A tyrosine on a helix of the target, a type I site-specific deoxyribonuclease from Leptotrichia hongkongensis, sits among several side chains of the starting nanobody. All structures and binding outcomes here are computed, and none has been measured.

Target: MFTQLNERDVETYIDNELKNLKWNDNPQDMNECNVYKQRVKTTKQKNKLKGKKPDYVLYKEKTDEPLAVIEAKRPFENLEKAQSQAMNYAEKINAPIVFVTDGIYTKTHHMKKQKPLYLNGEEVDELLSHSTLLNFLNDNIYNTQDKRVITSRQ

Starting nanobody: QVQLQESGGGLVQAGGSLRLSCAASGSVSKIRLMGWYRQAPGKQRELVAAINHVDIPLYANSVKGRFTISRDNAANTVYLQMNSLKPEDTAVYYCNVIILEPKRMLADYWGQGTQVTVSS

Predicted structure:
């Protein structure tokens, strides 16, 4: 008998965390929906995945540009295997960020820099809002307390 | 090492209420999940409710609308308010805590269990 959360429990945590971060997952709001679950937004993206379906894809508002792939796993499952799978998806659709999460712990990966996301010298262990993701991708994150900030475009 | 102190179980008539508490102490720097499982005789242990570090709750379908999970982050304590209790809720209730330990590894901890008995 398992004493841990199942996949639907994890999905509930992820869905609510994304909502709290103000992502729009409402499929009826076709112009503003930027969370895609078990699907991608364009036929070109779908064809590149060859029938594979990421658990979540996050998009830049009002565009077809992927910002991140999220793969969900149950707690205590192998996150490194799930991360490799998510990185494969992200490479195919040109998503720059990967999240692997079980709803209680989140691992990040920046596809171009090939390392986790850092904020104030600490590895990011949460899902991020749209605006915070854009700040990471545009090198706009300012960190007055950490000399390890690698961006010069404040 | 983490220690869990459970309280609040007991005997109650059907339709009544109980409130379970579980306080975590020791090496509790990054609690990521707190919750309750239950096990009735001859049955498998099942999730009742859990609340994560950003206060998102989960409930088993059998308890939705009757039970409410909450936590006090400063006290590292989780509560389960159990209302409209039914004989089917009779079980041993186990507190569960998941902590992010150093080197970004999760570890889980379990209470000793507290008996809840709901009589007709």
């Amino acid at each position: 008998m398992f004493t841990q959360l199942n996949e639907r429990d994890v999905e509930t945590y992820i869905d609510n965390e994304l909502k709290n971060l103000k992502w729009n997952d409402n499929p009826q709001d076709m112009n503003e929906c930027n969370v895609y679950k078990q699907r991608v937004k364009t036929t070109k993206q779908k064809n590149k995945l060859k029938g594979k379906k990421p658990d979540y894809v996050l998009y830049k508002e009002k565009t077809d540009e992927p910002l991140a792939v999220i793969e969900a796993k149950r707690p205590f499952e192998n996150l490194e295997k799930a991360q490799s799978q998510a990185m494969n998806y992200a490479e195919k659709i040109n998503a720059p960020i990967v999240f692997v999460t079980d709803g209680i712990y989140t691992k990040t990966h920046h596809m171009k820099k090939q390392k986790p996301l850092y904020l104030n010298g600490e590895e990011v262990d949460e899902l991020l809002s749209h605006s915070t993701l854009l700040n990471f991708l545009n090198d706009n994150i300012y960190n007055t307390q950490d000399k390890r900030v690698i961006t010069s475009r404040q | 090492q983490v220690q869990l102190q459970e309280s609040g179980g007991g005997l109650v008539q059907a339709g009544g209420s109980l409130r379970l508490s579980c306080a975590a102490s020791g090496s509790v720097s990054k609690i990521r999940l707190m919750g309750w499982y239950r096990q009735a005789p001859g049955k498998q242990r099942e999730l009742v409710a859990a609340i994560n570090h950003v206060d998102i709750p989960l409930y088993a379908n059998s308890v939705k609308g009757r039970f409410t999970i909450s936590r006090d982050n400063a006290a590292n304590t989780v509560y389960l308010q159990m209302n409209s209790l039914k004989p089917e809720d009779t079980a041993v209730y186990y507190c569960n805590v998941i902590i992010l330990e150093p080197k970004r590894m999760l570890a889980d901890y379990w209470g000793q269990g507290t008996q809840v008995t709901v009589s007709s």

Numbering runs sequentially along each chain, not by an antibody scheme. The nanobody's CDR2 covers that tyrosine, the target's Tyr13, while CDR1 and CDR3 meet the target's Ile104, Tyr105 and an acidic loop bearing Glu123, Asp125 and Glu126. Each round makes replacements in the running best, initially this starting design.

## Round 1

If p.Asn52Leu is the only change, does predicted binding stay the same? No, it increases, and this becomes the running best.

In CDR2, Asn52 touches the target's Tyr13 and hydrogen-bonds to its Gly103 backbone. Leucine keeps only the ring contact, which plausibly suits a nonpolar side chain. The pose also shifts, bringing the binder's Val54 against the target's Tyr13 and Glu17.

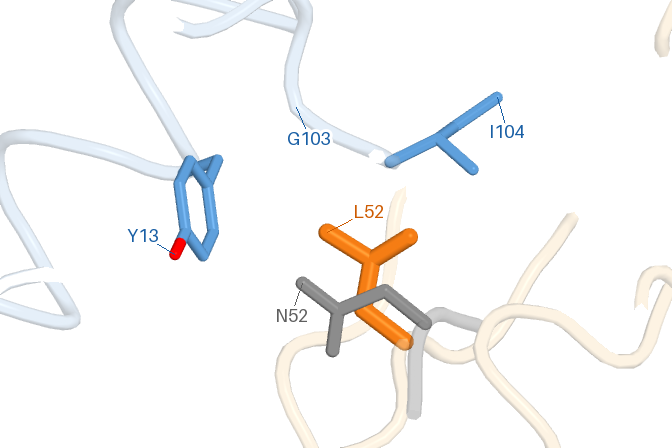
p.Asn52Leu near the target's Tyr13, Gly103 and Ile104, with the old side chain gray, the new orange and target residues blue. Throughout, dashed lines are the polar contacts of just the one model drawn; some don't hold up in repeat predictions, and the text doesn't count them.

## Round 2

Does predicted binding rise after p.Val54Gly/p.Leu58Ile/p.Asp108Glu? Yes, and all three replacements carry forward.

Gly54 trades valine's contacts for a backbone hydrogen bond to the target's Asn20, while Ile58 keeps leucine's partners. In CDR3, the longer Glu108 lies against the target's Phe2 and hydrogen-bonds to its Thr3, both of which aspartate only grazes. No single replacement can be credited.

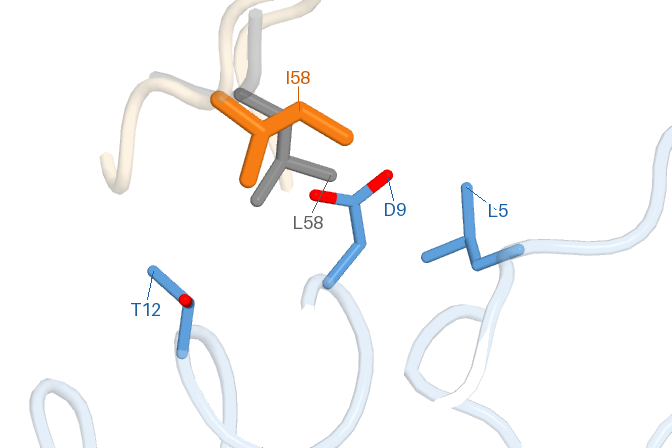
p.Leu58Ile beside the target's Leu5, Asp9 and Thr12.

## Round 3

Does p.Ile56Pro/p.Ile58Glu leave predicted affinity intact? No, it drops sharply, and the running best stands.

Both CDR2 isoleucines lie along the target's helix, Ile56 at Tyr13, Asn16 and Glu17, and Ile58 at Asp9 and Thr12. The variant cannot be placed reliably. Proline may distort the loop, or glutamate may repel the target's Asp9.

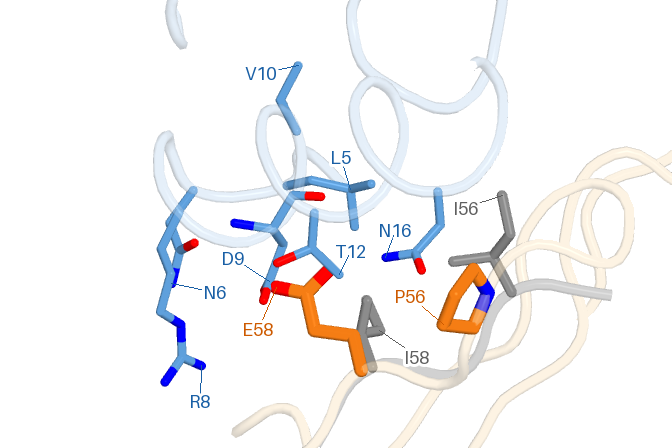
p.Ile56Pro/p.Ile58Glu laid onto the earlier pose, near the target's Asp9, Thr12 and Asn16.

## Round 4

With p.His53Pro/p.Ile56Val, is binding expected to stay the same? No, it decreases, so neither is kept.

Pro53 still touches the target's Tyr13 but loses histidine's hydrogen bond to its Glu126. The shorter Val56 no longer reaches the target's Glu17. Either loss could matter.

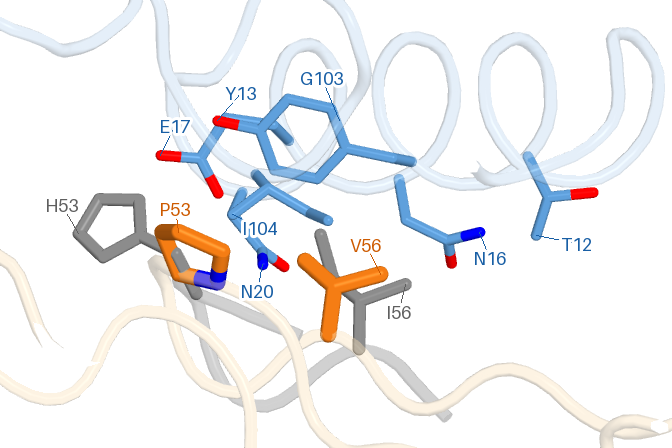
p.His53Pro/p.Ile56Val near the target's Tyr13, Asn16 and Glu17.

## Round 5

Does computed binding rise after p.Ser29Gly/p.His53Pro/p.Glu101Leu? No, it stays about level, and the running best remains.

Binder positions 29 and 101 make no lasting contact before or after. Pro53 again gives up the target's Glu126, suggesting that bond is dispensable unless the other replacements compensate.

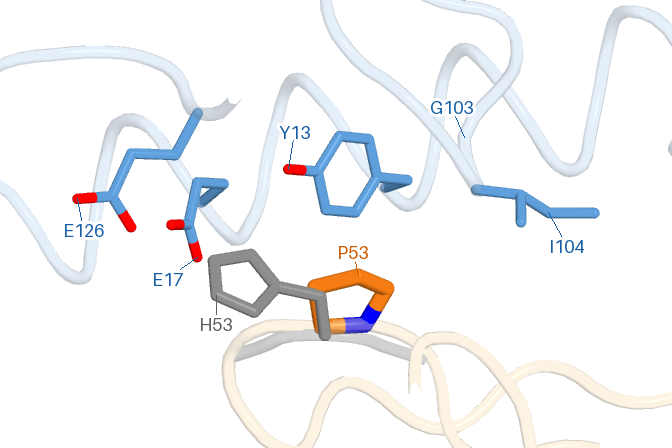
p.His53Pro near the target's Tyr13 and Glu126.

## Round 6

Does p.His53Pro alone leave predicted affinity intact? Yes, roughly, though it is not adopted.

Proline keeps the target's Tyr13 and loses its Glu126 at little apparent cost. This points to Val56, alone or combined with proline, as the trouble in round 4.

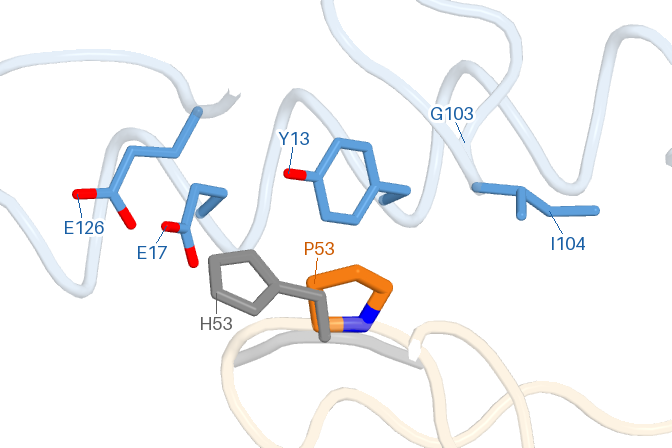
p.His53Pro with the target's Tyr13, Glu17 and Glu126.

## Round 7

If only p.Gly54Thr is made, does modelled binding stay the same? No, it falls steeply, and glycine stays.

Gly54 bonds through its backbone to the target's Asn20, whereas the threonine variant yields no trustworthy pose. The turn may be strained, but the similarly branched valine occupied this position earlier, so the cause is uncertain.

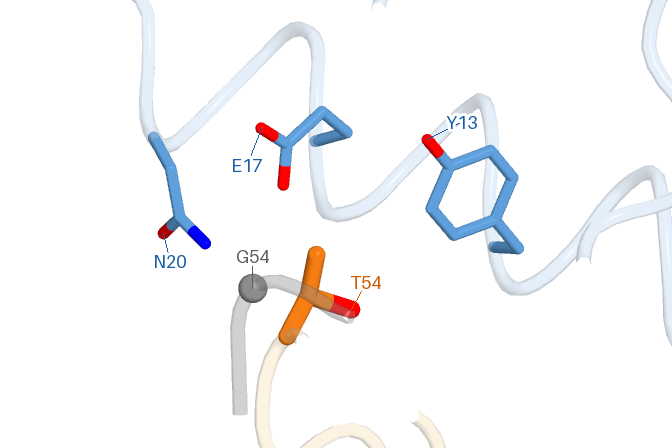
p.Gly54Thr near the target's Tyr13, Glu17 and Asn20.

## Round 8

Does predicted binding rise after p.Leu33Tyr/p.Met105Glu? Yes, and this is the new running best.

In CDR1, Leu33 touches the target's Ile104, while the larger Tyr33 rests against its Thr3. The binder's Tyr37 and Ile98 gain contacts with the target's Phe2 and Met1, respectively. A snugger fit at the target's N-terminus may explain the gain, though binder position 105, without lasting contact either way, could contribute indirectly.

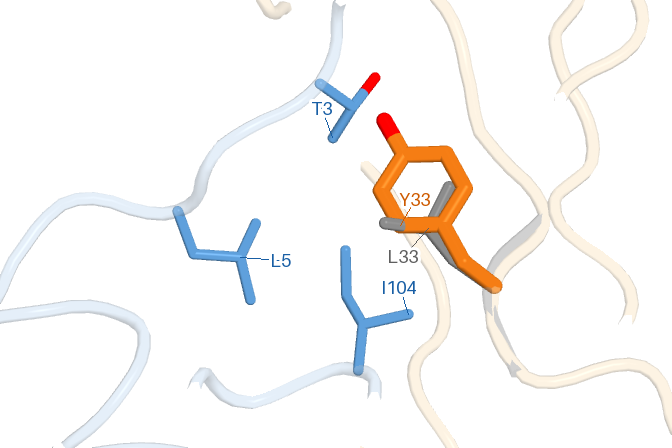
p.Leu33Tyr near the target's Thr3, Leu5 and Ile104.

## Round 9

Does p.Lys30Arg/p.His53Val leave expected affinity intact? Yes, it is about the same, and neither is adopted.

Arg30 preserves lysine's salt bridge to the target's Asp125. Val53 only skims the target's Tyr13 and loses the hydrogen bond to its Glu126, again suggesting a tolerant position.

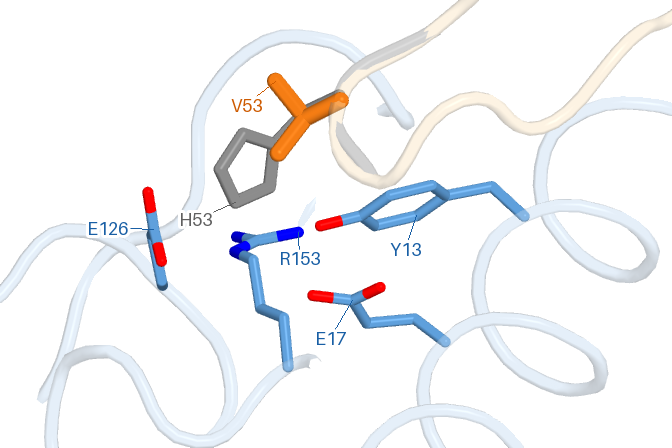
p.His53Val near the target's Tyr13, Glu17 and Glu126.

## Round 10

With p.Tyr33Asn/p.Arg104His, does predicted binding stay the same? No, it decreases, and both are discarded.

The small Asn33 loses the target's Thr3, as do hydrogen bonds from the binder's Tyr37 and Asn96. In CDR3, His104 still touches the target's Glu123 but lacks arginine's salt bridges to that residue and Asp125. Either replacement could be responsible.

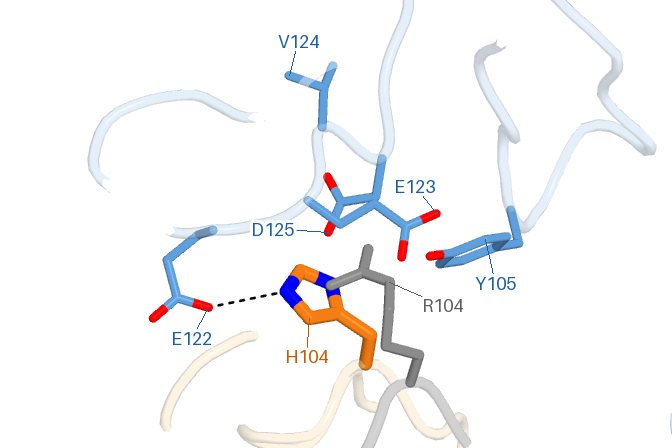
p.Arg104His near the target's Tyr105, Glu123 and Asp125.

## Round 11

Does computed binding rise after p.Lys30Ser? No, it stays roughly flat, so lysine remains.

Serine gives up the salt bridge to the target's Asp125. That bridge may be worth little, or new hydrogen bonds elsewhere, including the binder's Asn61 to the target's Arg8, may offset it.

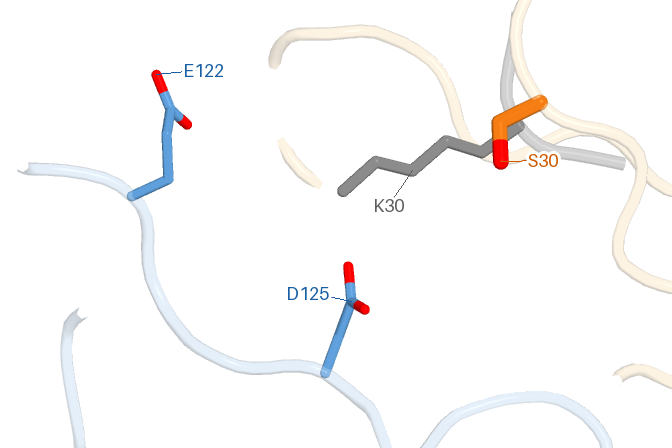
p.Lys30Ser near the target's Glu122 and Asp125.

## Round 12

Does p.Ile58Thr/p.Glu108Asp leave predicted affinity intact? No, it drops heavily, and the running best stands.

Thr58 hydrogen-bonds to the target's Asp9 but leaves its Thr12. The shorter Asp108 loses glutamate's hydrogen bonds to the target's Phe2 and Thr3. The pose shifts, and the binder's Tyr33 and Tyr37 also release that threonine. A loosened N-terminal grip is plausible, but neither replacement is tested alone.

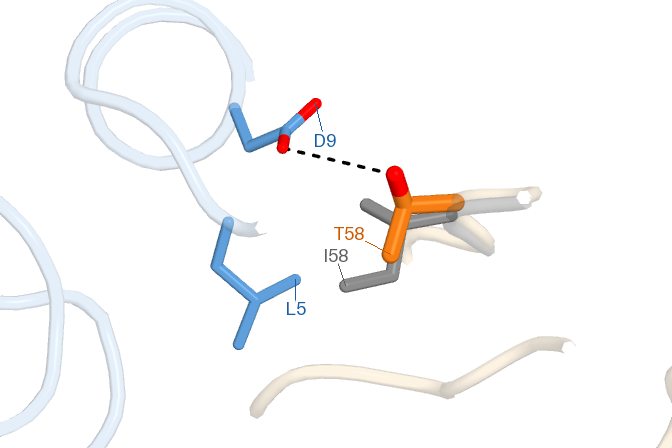
p.Ile58Thr near the target's Leu5 and Asp9, with the old binder laid onto the new pose.

## Round 13

With p.Tyr33Phe/p.Leu106Phe, is binding expected to stay the same? Yes, approximately, and neither is kept.

Phe33 retains the target's Thr3 and adds its Leu5 and Ile104. In CDR3, Phe106 keeps the target's Ile104 and Tyr105 but loses its Met1. The binder's Arg32 and Tyr37 lose hydrogen bonds, so gains and losses may cancel.

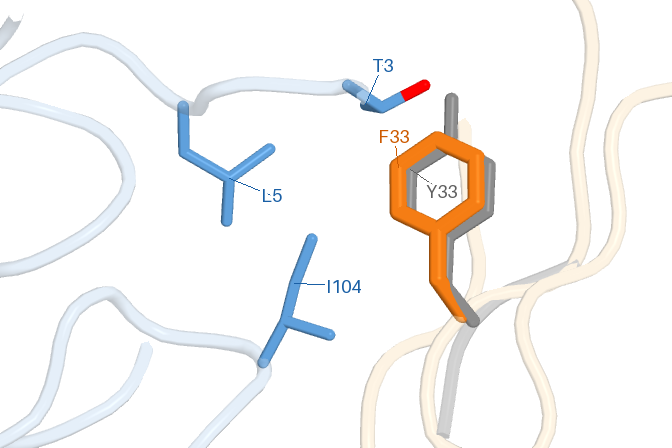
p.Tyr33Phe near the target's Thr3, Leu5 and Ile104.

## Round 14

Does predicted binding rise after p.Arg104Tyr? No, it holds about steady, and arginine stays.

Tyrosine forfeits the salt bridges but lies against the target's Tyr105 and Glu123, hydrogen-bonding to the latter's backbone. Positive charge thus seems optional here, so its loss alone is unlikely to explain round 10.

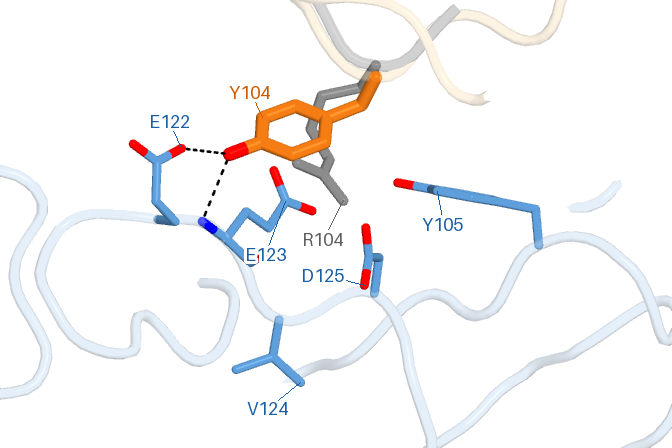
p.Arg104Tyr near the target's Tyr105, Glu123 and Asp125.

## Round 15

Does p.Lys30Arg/p.Gly54Pro leave modelled affinity intact? Yes, broadly, and the running best is unchanged.

Arg30 again pairs with the target's Asp125. Pro54 exchanges the bond to the target's Asn20 for contact with its Glu17. Proline may suit this turn, and glycine's flexibility appears not to be essential.

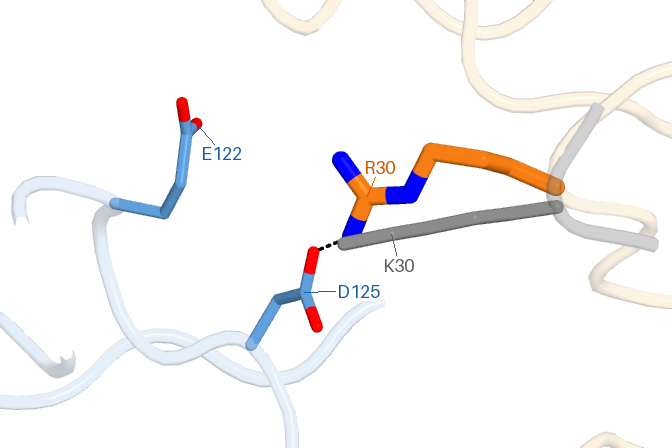
p.Lys30Arg near the target's Glu122 and Asp125.

## Round 16

If p.Gly54Lys is the only difference, does predicted binding stay the same? No, it decreases, and lysine is rejected.

Lys54 loses the bond to the target's Asn20 but forms a salt bridge with its Glu126. Meanwhile, the binder's Lys30 and Arg32 lose bonds to the target's Asp125, and its Tyr37 leaves the target's Phe2. The new pairing may come at the expense of the wider fit.

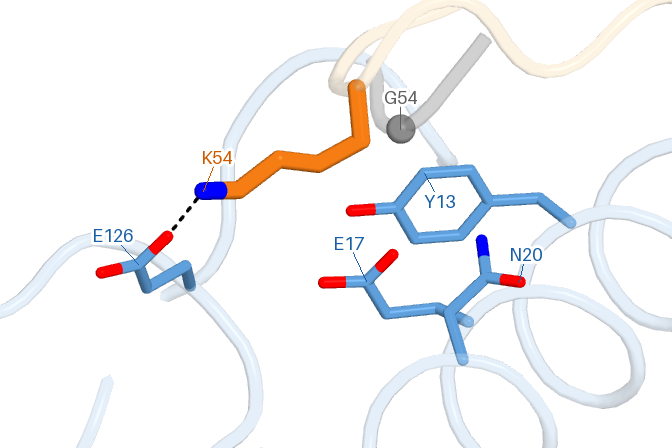
p.Gly54Lys near the target's Glu17, Asn20 and Glu126.

## Round 17

Does computed binding rise after p.Tyr33Phe/p.Lys103Thr? No, it stays about flat, and neither carries forward.

Phe33 keeps the target's Thr3 and adds its Leu5, while binder position 103 makes no lasting contact either way. As in round 13, tyrosine's hydroxyl seems unnecessary.

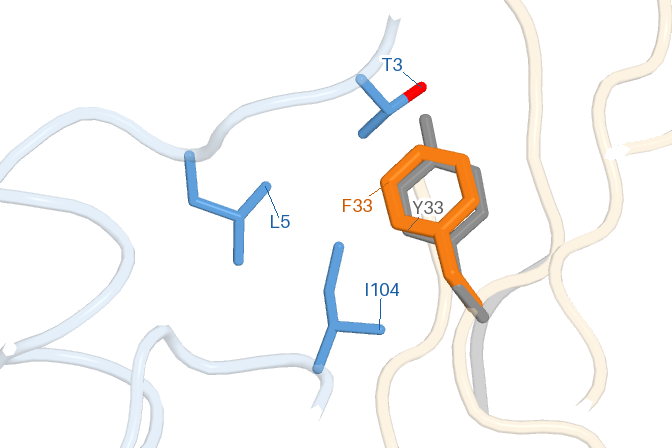
p.Tyr33Phe beside the target's Thr3, Leu5 and Ile104.

## What the target wants

The overall best is the round 8 design, p.Leu33Tyr/p.Asn52Leu/p.Val54Gly/p.Leu58Ile/p.Met105Glu/p.Asp108Glu. It has a confidently modelled interface and is predicted to bind far better than the start.

Final nanobody: QVQLQESGGGLVQAGGSLRLSCAASGSVSKIRYMGWYRQAPGKQRELVAAILHGDIPIYANSVKGRFTISRDNAANTVYLQMNSLKPEDTAVYYCNVIILEPKRELAEYWGQGTQVTVSS

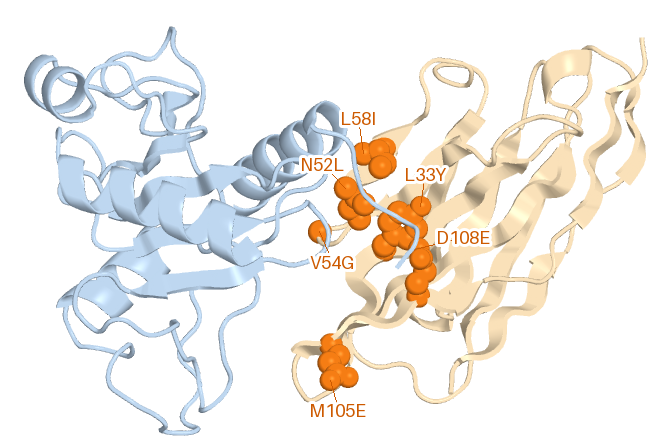
The final complex, with the target pale blue, the binder pale orange and side chains that differ from the start as orange spheres.

Along the target's helix, from Asp9 to Glu17, the predictions favor nonpolar CDR2 side chains: leucine at 52 against the target's Tyr13, and isoleucines at 56 and 58. Binder position 54 does well with glycine and appears to accept proline.

At the target's Met1, Phe2 and Thr3, they favor an aromatic ring at binder position 33 and the reach of glutamate at 108, although both arrive alongside other replacements. The binder's framework Tyr37, Arg45 and Trp110 gather around the target's Phe2, while its Ile98, Leu100 and Leu106 cover the target's Ile104 and Tyr105.

The acidic loop seems less demanding. The binder's Arg32 bonds there but is never replaced, while its Lys30, His53 and Arg104 can each lose their polar pairings with little predicted cost.

The predictions argue against threonine or lysine at binder position 54 and, on evidence from combined replacements, against shortening 56 or 108, proline at 56, and polar side chains at 58 or a small one at 33.